Researcher: The target is a DUF2794 domain-containing protein from Maricaulis: MQSLSPFAKRKPDPVMWNRRELDAILRVYGRFVAQGEWKDYAIDGLRTEAVFSIFRRASEVPMFTVVKTPADTNRQGQYKVIAMSGQILKRGNDLTQVMKVFEKKKFQVID

The starting binder is a nanobody: QVQLVESGGGLVQAGGSLRLSCAASGRTSSLLTMGWFRQAQGKEREFVATIFLDVDVTYYTNSVKGRFTISRDDATNTVYLQMNSLKPEDTAIYYCAAQRFGGNLRMKRAESYAYWGQGTQVTVSS

Folding the sequences together gives this model.
Amino acid sequence: MQSLSPFAKRKPDPVMWNRRELDAILRVYGRFVAQGEWKDYAIDGLRTEAVFSIFRRASEVPMFTVVKTPADTNRQGQYKVIAMSGQILKRGNDLTQVMKVFEKKKFQVID
Amino acid sequence: QVQLVESGGGLVQAGGSLRLSCAASGRTSSLLTMGWFRQAQGKEREFVATIFLDVDVTYYTNSVKGRFTISRDDATNTVYLQMNSLKPEDTAIYYCAAQRFGGNLRMKRAESYAYWGQGTQVTVSS
Repeated sequence: MQSLSPFAKRKPDPVMWNRRELDAILRVYGRFVAQGEWKDYAIDGLRTEAVFSIFRRASEVPMFTVVKTPADTNRQGQYKVIAMSGQILKRGNDLTQVMKVFEKKKFQVID
Repeated sequence: QVQLVESGGGLVQAGGSLRLSCAASGRTSSLLTMGWFRQAQGKEREFVATIFLDVDVTYYTNSVKGRFTISRDDATNTVYLQMNSLKPEDTAIYYCAAQRFGGNLRMKRAESYAYWGQGTQVTVSS
């Protein structure tokens, strides 16, 4: 339980996905779930970012994360997709465009 | 708040079918997902299937994929679980559950579901 002093600022609310953003993520995510590629998700609101985690198997480590960091809006963009290695695969301010990174052939089901 | 009411459970022979229903009432616009968990005697509650209410995205645990189908009727705020080709190992209490928009969520973790029905028994005899 946090206490406040007369000089303390109110703690900011966590960064959360809004409904439109989640719908954009889920439309892409759902295609891969239907194909059997992605098995689980987590949604987290944190102090500086919102995270959608994508799991390829029942493990504790996500294969990819989709991250919103509003402080980066005027830099390289508030949205990004990060691989398990930590590599940023795509970033920008248009979530639908950032999510198109998953439309590349390397993310499709391969025989 | 939100209330969930299941129906449709019962006794069925192996290979048979049942259709479970879960009617939602209250502030249903606050919901992100509705889905099903099940709990066999002596086991932990386990994820079965879920559907996102804003988009037509469904998930199934591997043991039921191809046999169970989750669907919804927006007019009645009702979610269905059609269970075909039932096996004795499908015997369990089936619970309807829902996740609230805006929370910290994990699809297969029961702790991330804010609302639960009372449960309906499904028994599959060999």

How does it sit?

Modeller: All structures and binding effects here are inferred by computation, not measured. Numbering runs sequentially along each chain, without an antibody scheme. The binder's CDR2 lies against a helical surface including target D23, L26 and G30. CDR3 follows the target strand from D40 to G45, while all three CDRs approach target R19.

Researcher: The first candidate is F52V/L105W/R106N. Binder F52 rests on target L26 and Y41, L105 pairs backbones with target I43, and R106 forms a salt bridge with target D40. Is this variant going to bind worse?

Modeller: Yes, far worse in the prediction. No reliable pose emerges, so contacts cannot explain it, though losing a packed ring and a salt bridge could contribute. The starting design remains the current lead.

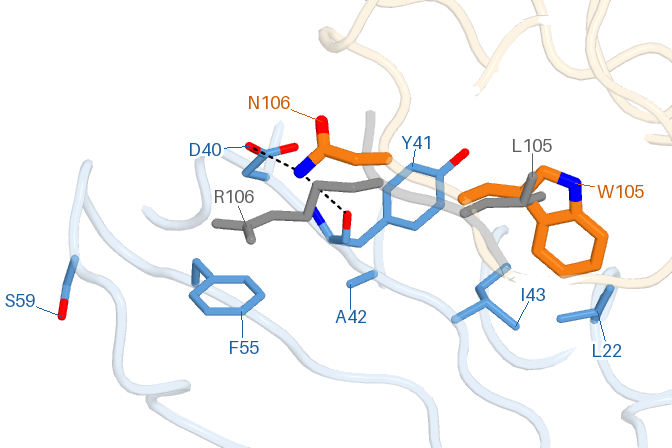
R106N and L105W near target D40, I43 and F55, with old side chains gray, new ones orange and target residues blue. Dashes in these pictures mark polar contacts in a single prediction; some don't hold up in repeat predictions, and the text doesn't count them.

Researcher: F52R/M107F/K108Y changes binder F52 along with M107, which touches target D40 and Y41, and K108, which touches D40. Is the effect on affinity positive, negative or null?

Modeller: Strongly negative, as computed, and the binder's placement is uncertain. Arginine may suit the hydrophobic surface at target L26 poorly.

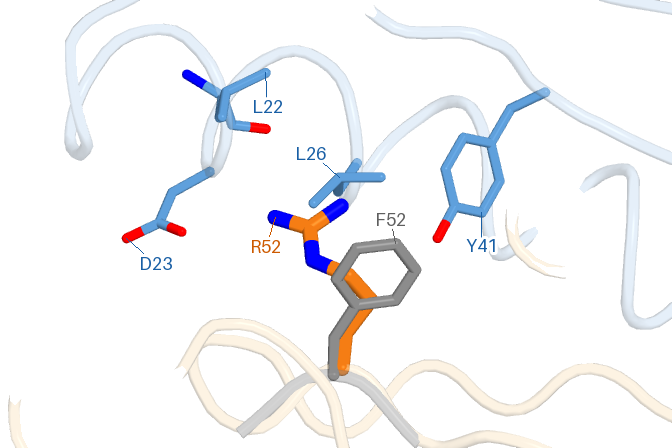
F52R laid onto the earlier design's pose, beside target L26 and Y41.

Researcher: In F52M/D54L/N104K, binder F52 changes with D54, the salt-bridge partner of target R19, and N104, which hydrogen-bonds to the target's G45 backbone. Does it bind less well than the current lead?

Modeller: Yes, it is predicted to bind less well. M52 meets target Y29 and Y41, and K104 lies against target D44, but L54 only grazes the helix. The new packing probably fails to repay the lost polar bonds.

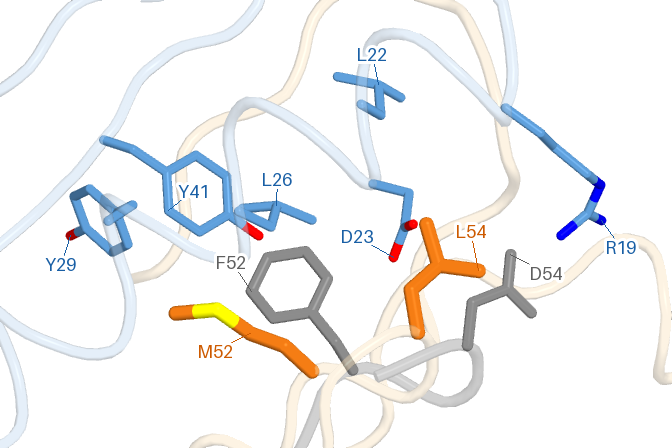
D54L and F52M with target R19, L26, Y29 and Y41.

Researcher: D54F/F101R/K108Y replaces binder D54 and K108 again, plus F101, which covers target N18, R19 and L22. After these substitutions, does binding go down?

Modeller: Yes, modelled binding goes down. Y108 still touches target D40, but F54 makes little contact, and binder S29 loses its backbone hydrogen bond to target R19. That arginine loses an acidic partner and gains a positive neighbour in R101, a plausible electrostatic cost.

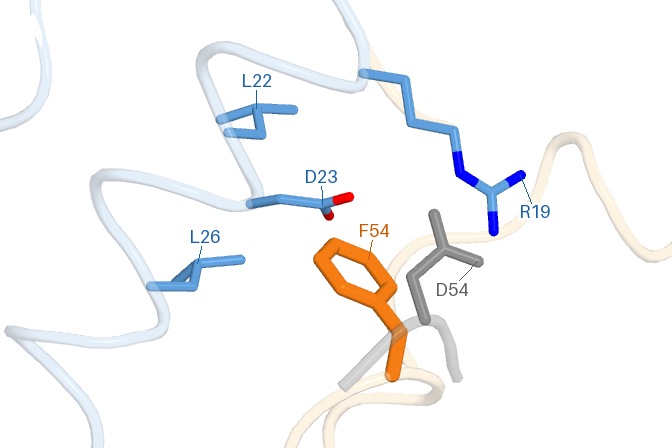
D54F beside target R19, L22, D23 and L26.

Researcher: Binder Y59 sits against target Y29, V33 and Y41, and L105 against target I43. Can you tell me whether Y59T/L105F improves or worsens binding?

Modeller: It improves predicted binding, and this candidate becomes the current lead. F105 keeps the backbone bond and spans target Y41 and I43. T59 only brushes target V33 and K39, and binder Q99 loses its hydrogen bond to Y41. The added aromatic packing may outweigh those losses, but neither substitution is tested alone.

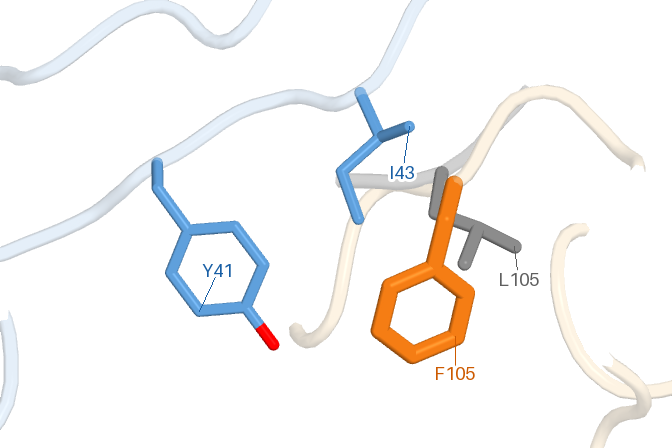
L105F with target Y41 and I43.

Researcher: Binder F52 still rests on target L26 and Y41, and V57 on target G30. Would F52Y/V57Y likely compromise the binder's hold?

Modeller: Yes, the expected hold is much weaker, with no dependable pose. Glycine lets a partner come close to the helix, so a tyrosine facing G30 may lack room.

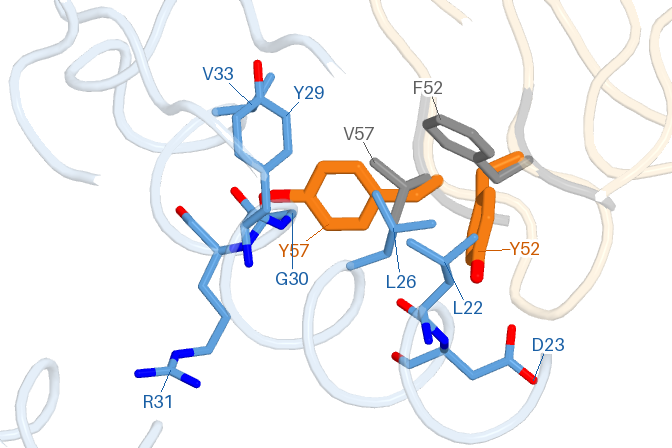
V57Y and F52Y laid onto the earlier design's pose, near target L26, Y29 and G30.

Researcher: Binder G103 skims target M16 and I43, F105 covers target Y41 and I43, and K108 touches target D40. Is G103S/F105W/K108P going to bind worse?

Modeller: Yes, it is predicted to be far worse. W105 keeps the phenylalanine's contacts and S103 stays peripheral, but P108 hardly reaches D40, and binder M107 loses its contact there. Proline may distort this stretch of CDR3, though the other substitutions could share the blame.

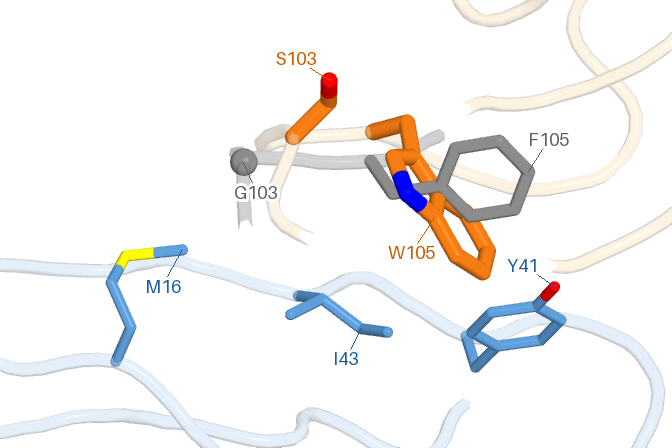
F105W and G103S with target M16, Y41 and I43.

Researcher: V57A/N104S/F105Q alters the binder's contacts with target G30, the G45 backbone, and Y41 and I43, respectively. Is the effect on affinity positive, negative or null?

Modeller: Negative by a large computed margin. A57 scarcely reaches G30, S104 hydrogen-bonds to target D44 instead, and Q105 keeps I43 but loses Y41. Reduced hydrophobic packing is a likely cost, despite contacts gained elsewhere.

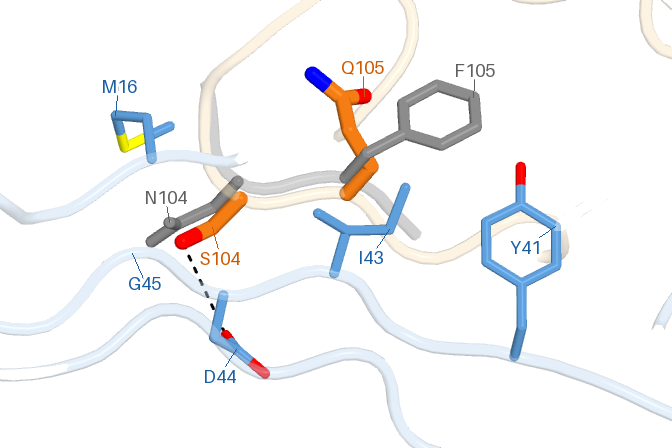
F105Q and N104S with target Y41, I43, D44 and G45.

Researcher: Binder V55 lies on target D23, L26 and R27, G103 is at the interface's fringe, and N104 bonds to target G45. Does V55L/G103D/N104D bind less well than the current lead?

Modeller: No, it is predicted to bind better, and all three substitutions are carried forward. L55 meets the same residues, perhaps filling the space more fully. D103 just brushes target I43, and D104 keeps the G45 bond despite the like charge of target D44 nearby. Binder L31 and L32 also gain contacts with target R19. The credit cannot be divided among the three.

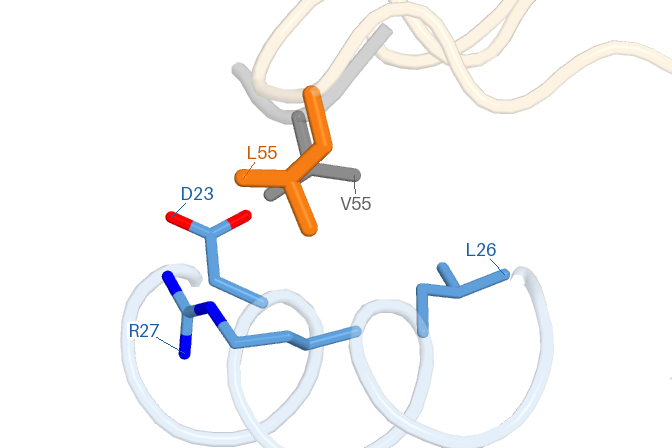
V55L against target D23, L26 and R27.

Researcher: Binder L32 now touches target R19, Q99 grazes target I43, and M107 pairs backbones with target Y41. After L32W/Q99I/M107W, does binding go down?

Modeller: Yes, predicted binding falls sharply. Two tryptophans may be too bulky, but without a trustworthy pose that is conjecture.

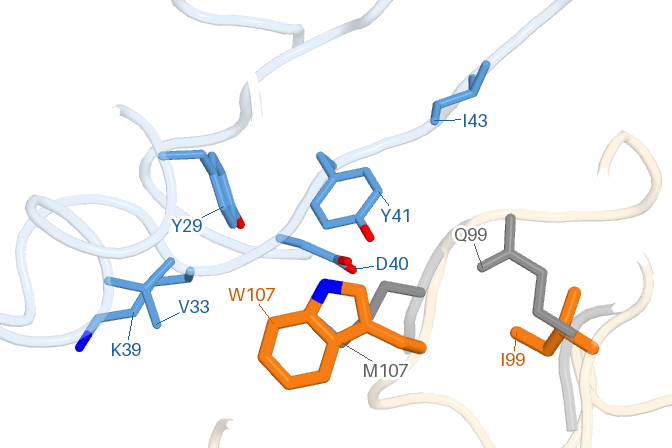
M107W and Q99I near target D40, Y41 and I43.

Researcher: V57Q/D103I/R106M changes binder V57, on target G30, and D103, near target I43. It also replaces R106, now salt-bridged to both target D40 and E60. Does it improve or worsen binding?

Modeller: It greatly worsens modelled binding and leaves the pose unresolved. Methionine offers packing but no charge for those acidic residues, which may matter.

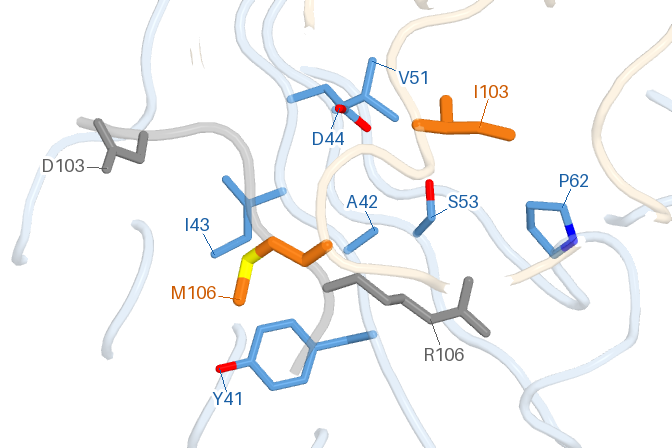
R106M and D103I near target A42, I43 and D44.

Researcher: Binder F52 and L55 both now lie on target D23 and L26, and G102 skims target M16. Would F52R/L55A/G102A likely compromise the hold?

Modeller: Yes, severely, according to the prediction. There is no settled pose to read, though removing two hydrophobic side chains from L26 is a plausible cause.

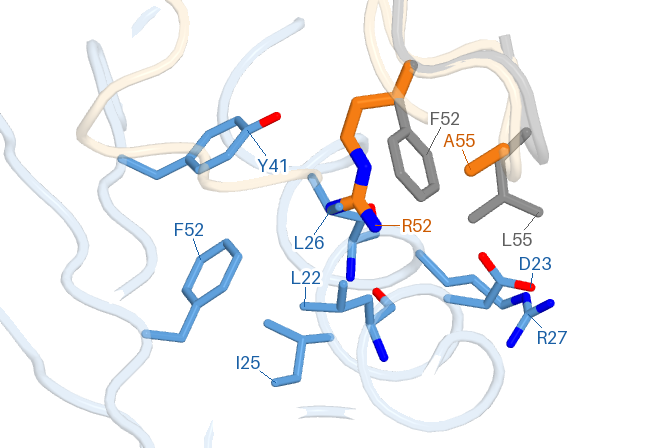
F52R and L55A laid onto the earlier design's pose, near target D23, L26 and R27.

Researcher: Binder S29 bonds through its backbone to target R19, R106 bridges target D40 and E60, and M107 lies along target D40 and Y41. Is S29W/R106K/M107W going to bind worse?

Modeller: Yes, far worse as computed, with no reliable placement. Lysine keeps the charge but may not reproduce arginine's spread of hydrogen bonds, and either tryptophan could also interfere.

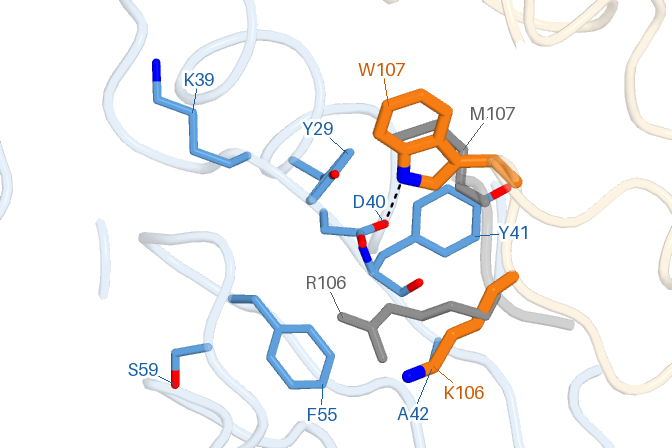
R106K and M107W near target D40, Y41, F55 and S59.

Researcher: F52G/M107I removes the binder's ring from target D23 and L26 and changes its side chain on target D40 and Y41. Is the effect on affinity positive, negative or null?

Modeller: The predicted effect is strongly negative. I107 preserves the packing and backbone bond, while G52 makes no lasting contact. That points toward the missing ring, although binder K108 also loses its backbone bond to D40, so I107 is not cleared.

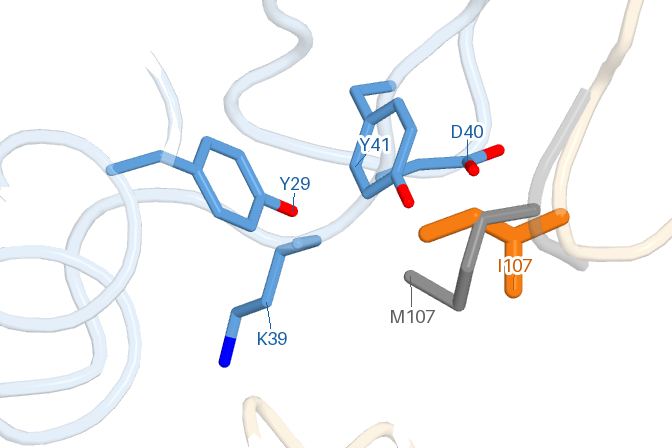
M107I with target Y29, K39, D40 and Y41.

Researcher: Binder F101 rests on target N18 and R19, and R109 forms a salt bridge with target E60. Does F101I/R109L bind less well than the current lead?

Modeller: Yes, much less well in the model. I101 keeps only R19, L109 has no stable partner, and binder L32 slips off R19. Weakening both patches together probably explains the drop.

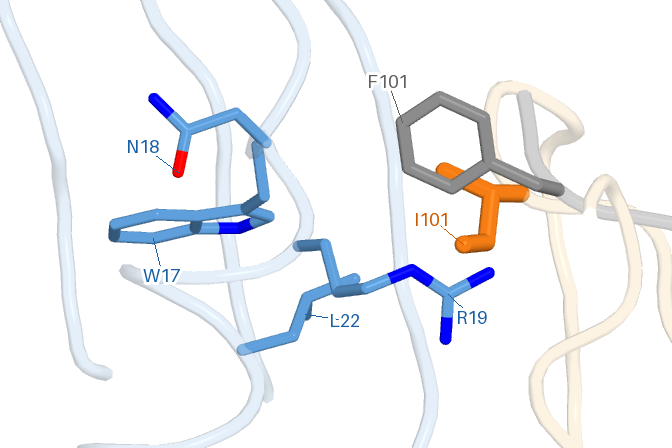
F101I with target W17, N18, R19 and L22.

Researcher: F101P/F105I replaces two binder rings, one on target N18 and R19, the other on target Y41 and I43. Does binding go down?

Modeller: Yes, computed binding drops steeply. P101 hardly meets R19, and binder L32 and D54 also stop packing against it. I105 keeps I43 and the backbone bond but misses Y41. The smaller side chains seem unable to cover what the rings do.

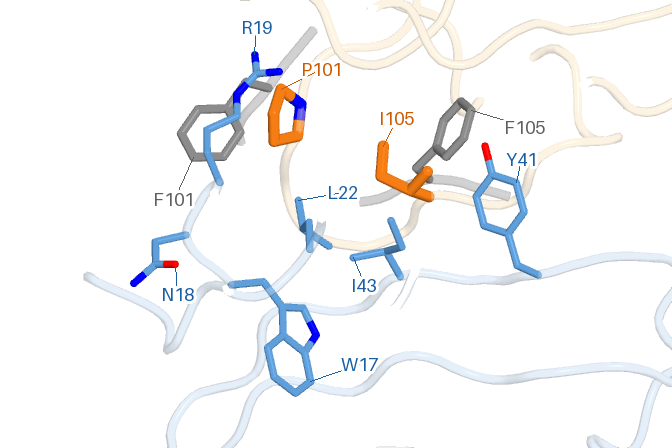
F105I and F101P with target N18, R19, Y41 and I43.

Researcher: Which design comes out best overall?

Modeller: The one carrying V55L/Y59T/G103D/N104D/L105F. It has a confidently modelled interface and is predicted to bind far better than the start. Its sequence is: QVQLVESGGGLVQAGGSLRLSCAASGRTSSLLTMGWFRQAQGKEREFVATIFLDLDVTTYTNSVKGRFTISRDDATNTVYLQMNSLKPEDTAIYYCAAQRFGDDFRMKRAESYAYWGQGTQVTVSS

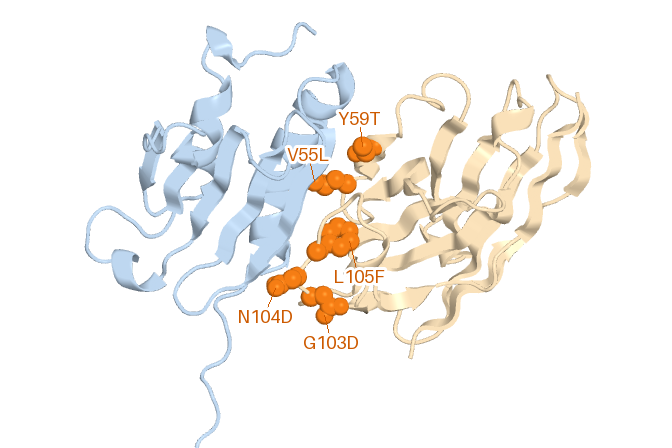
The whole final complex, with the target pale blue, the binder pale orange and side chains that differ from the start as orange spheres.

Researcher: What does this target want from a binder?

Modeller: Every candidate combines substitutions, so preferences at single positions are inferences. Along the target strand, the predictions favor backbone pairing from binder positions 105 and 107, with phenylalanine at 105 covering target Y41 and I43, and methionine kept at 107. Binder D104 bonds to the target's G45 backbone, while the basic R106, K108 and R109 face the acidic patch of target D40 and E60.

On the helix, they favor hydrophobic F52 and L55 from the binder over target L26, with a compact V57 against target G30 and a small T59 tolerated beside target V33. Target R19 is best served by the binder's acidic D54, aromatic F101 and CDR1 backbone.

They disfavor combinations that replace binder F52, F101 or F105, put positive charge beside target R19, remove the salt bridges, or introduce large aromatics at binder 57 or 107 or proline at 108.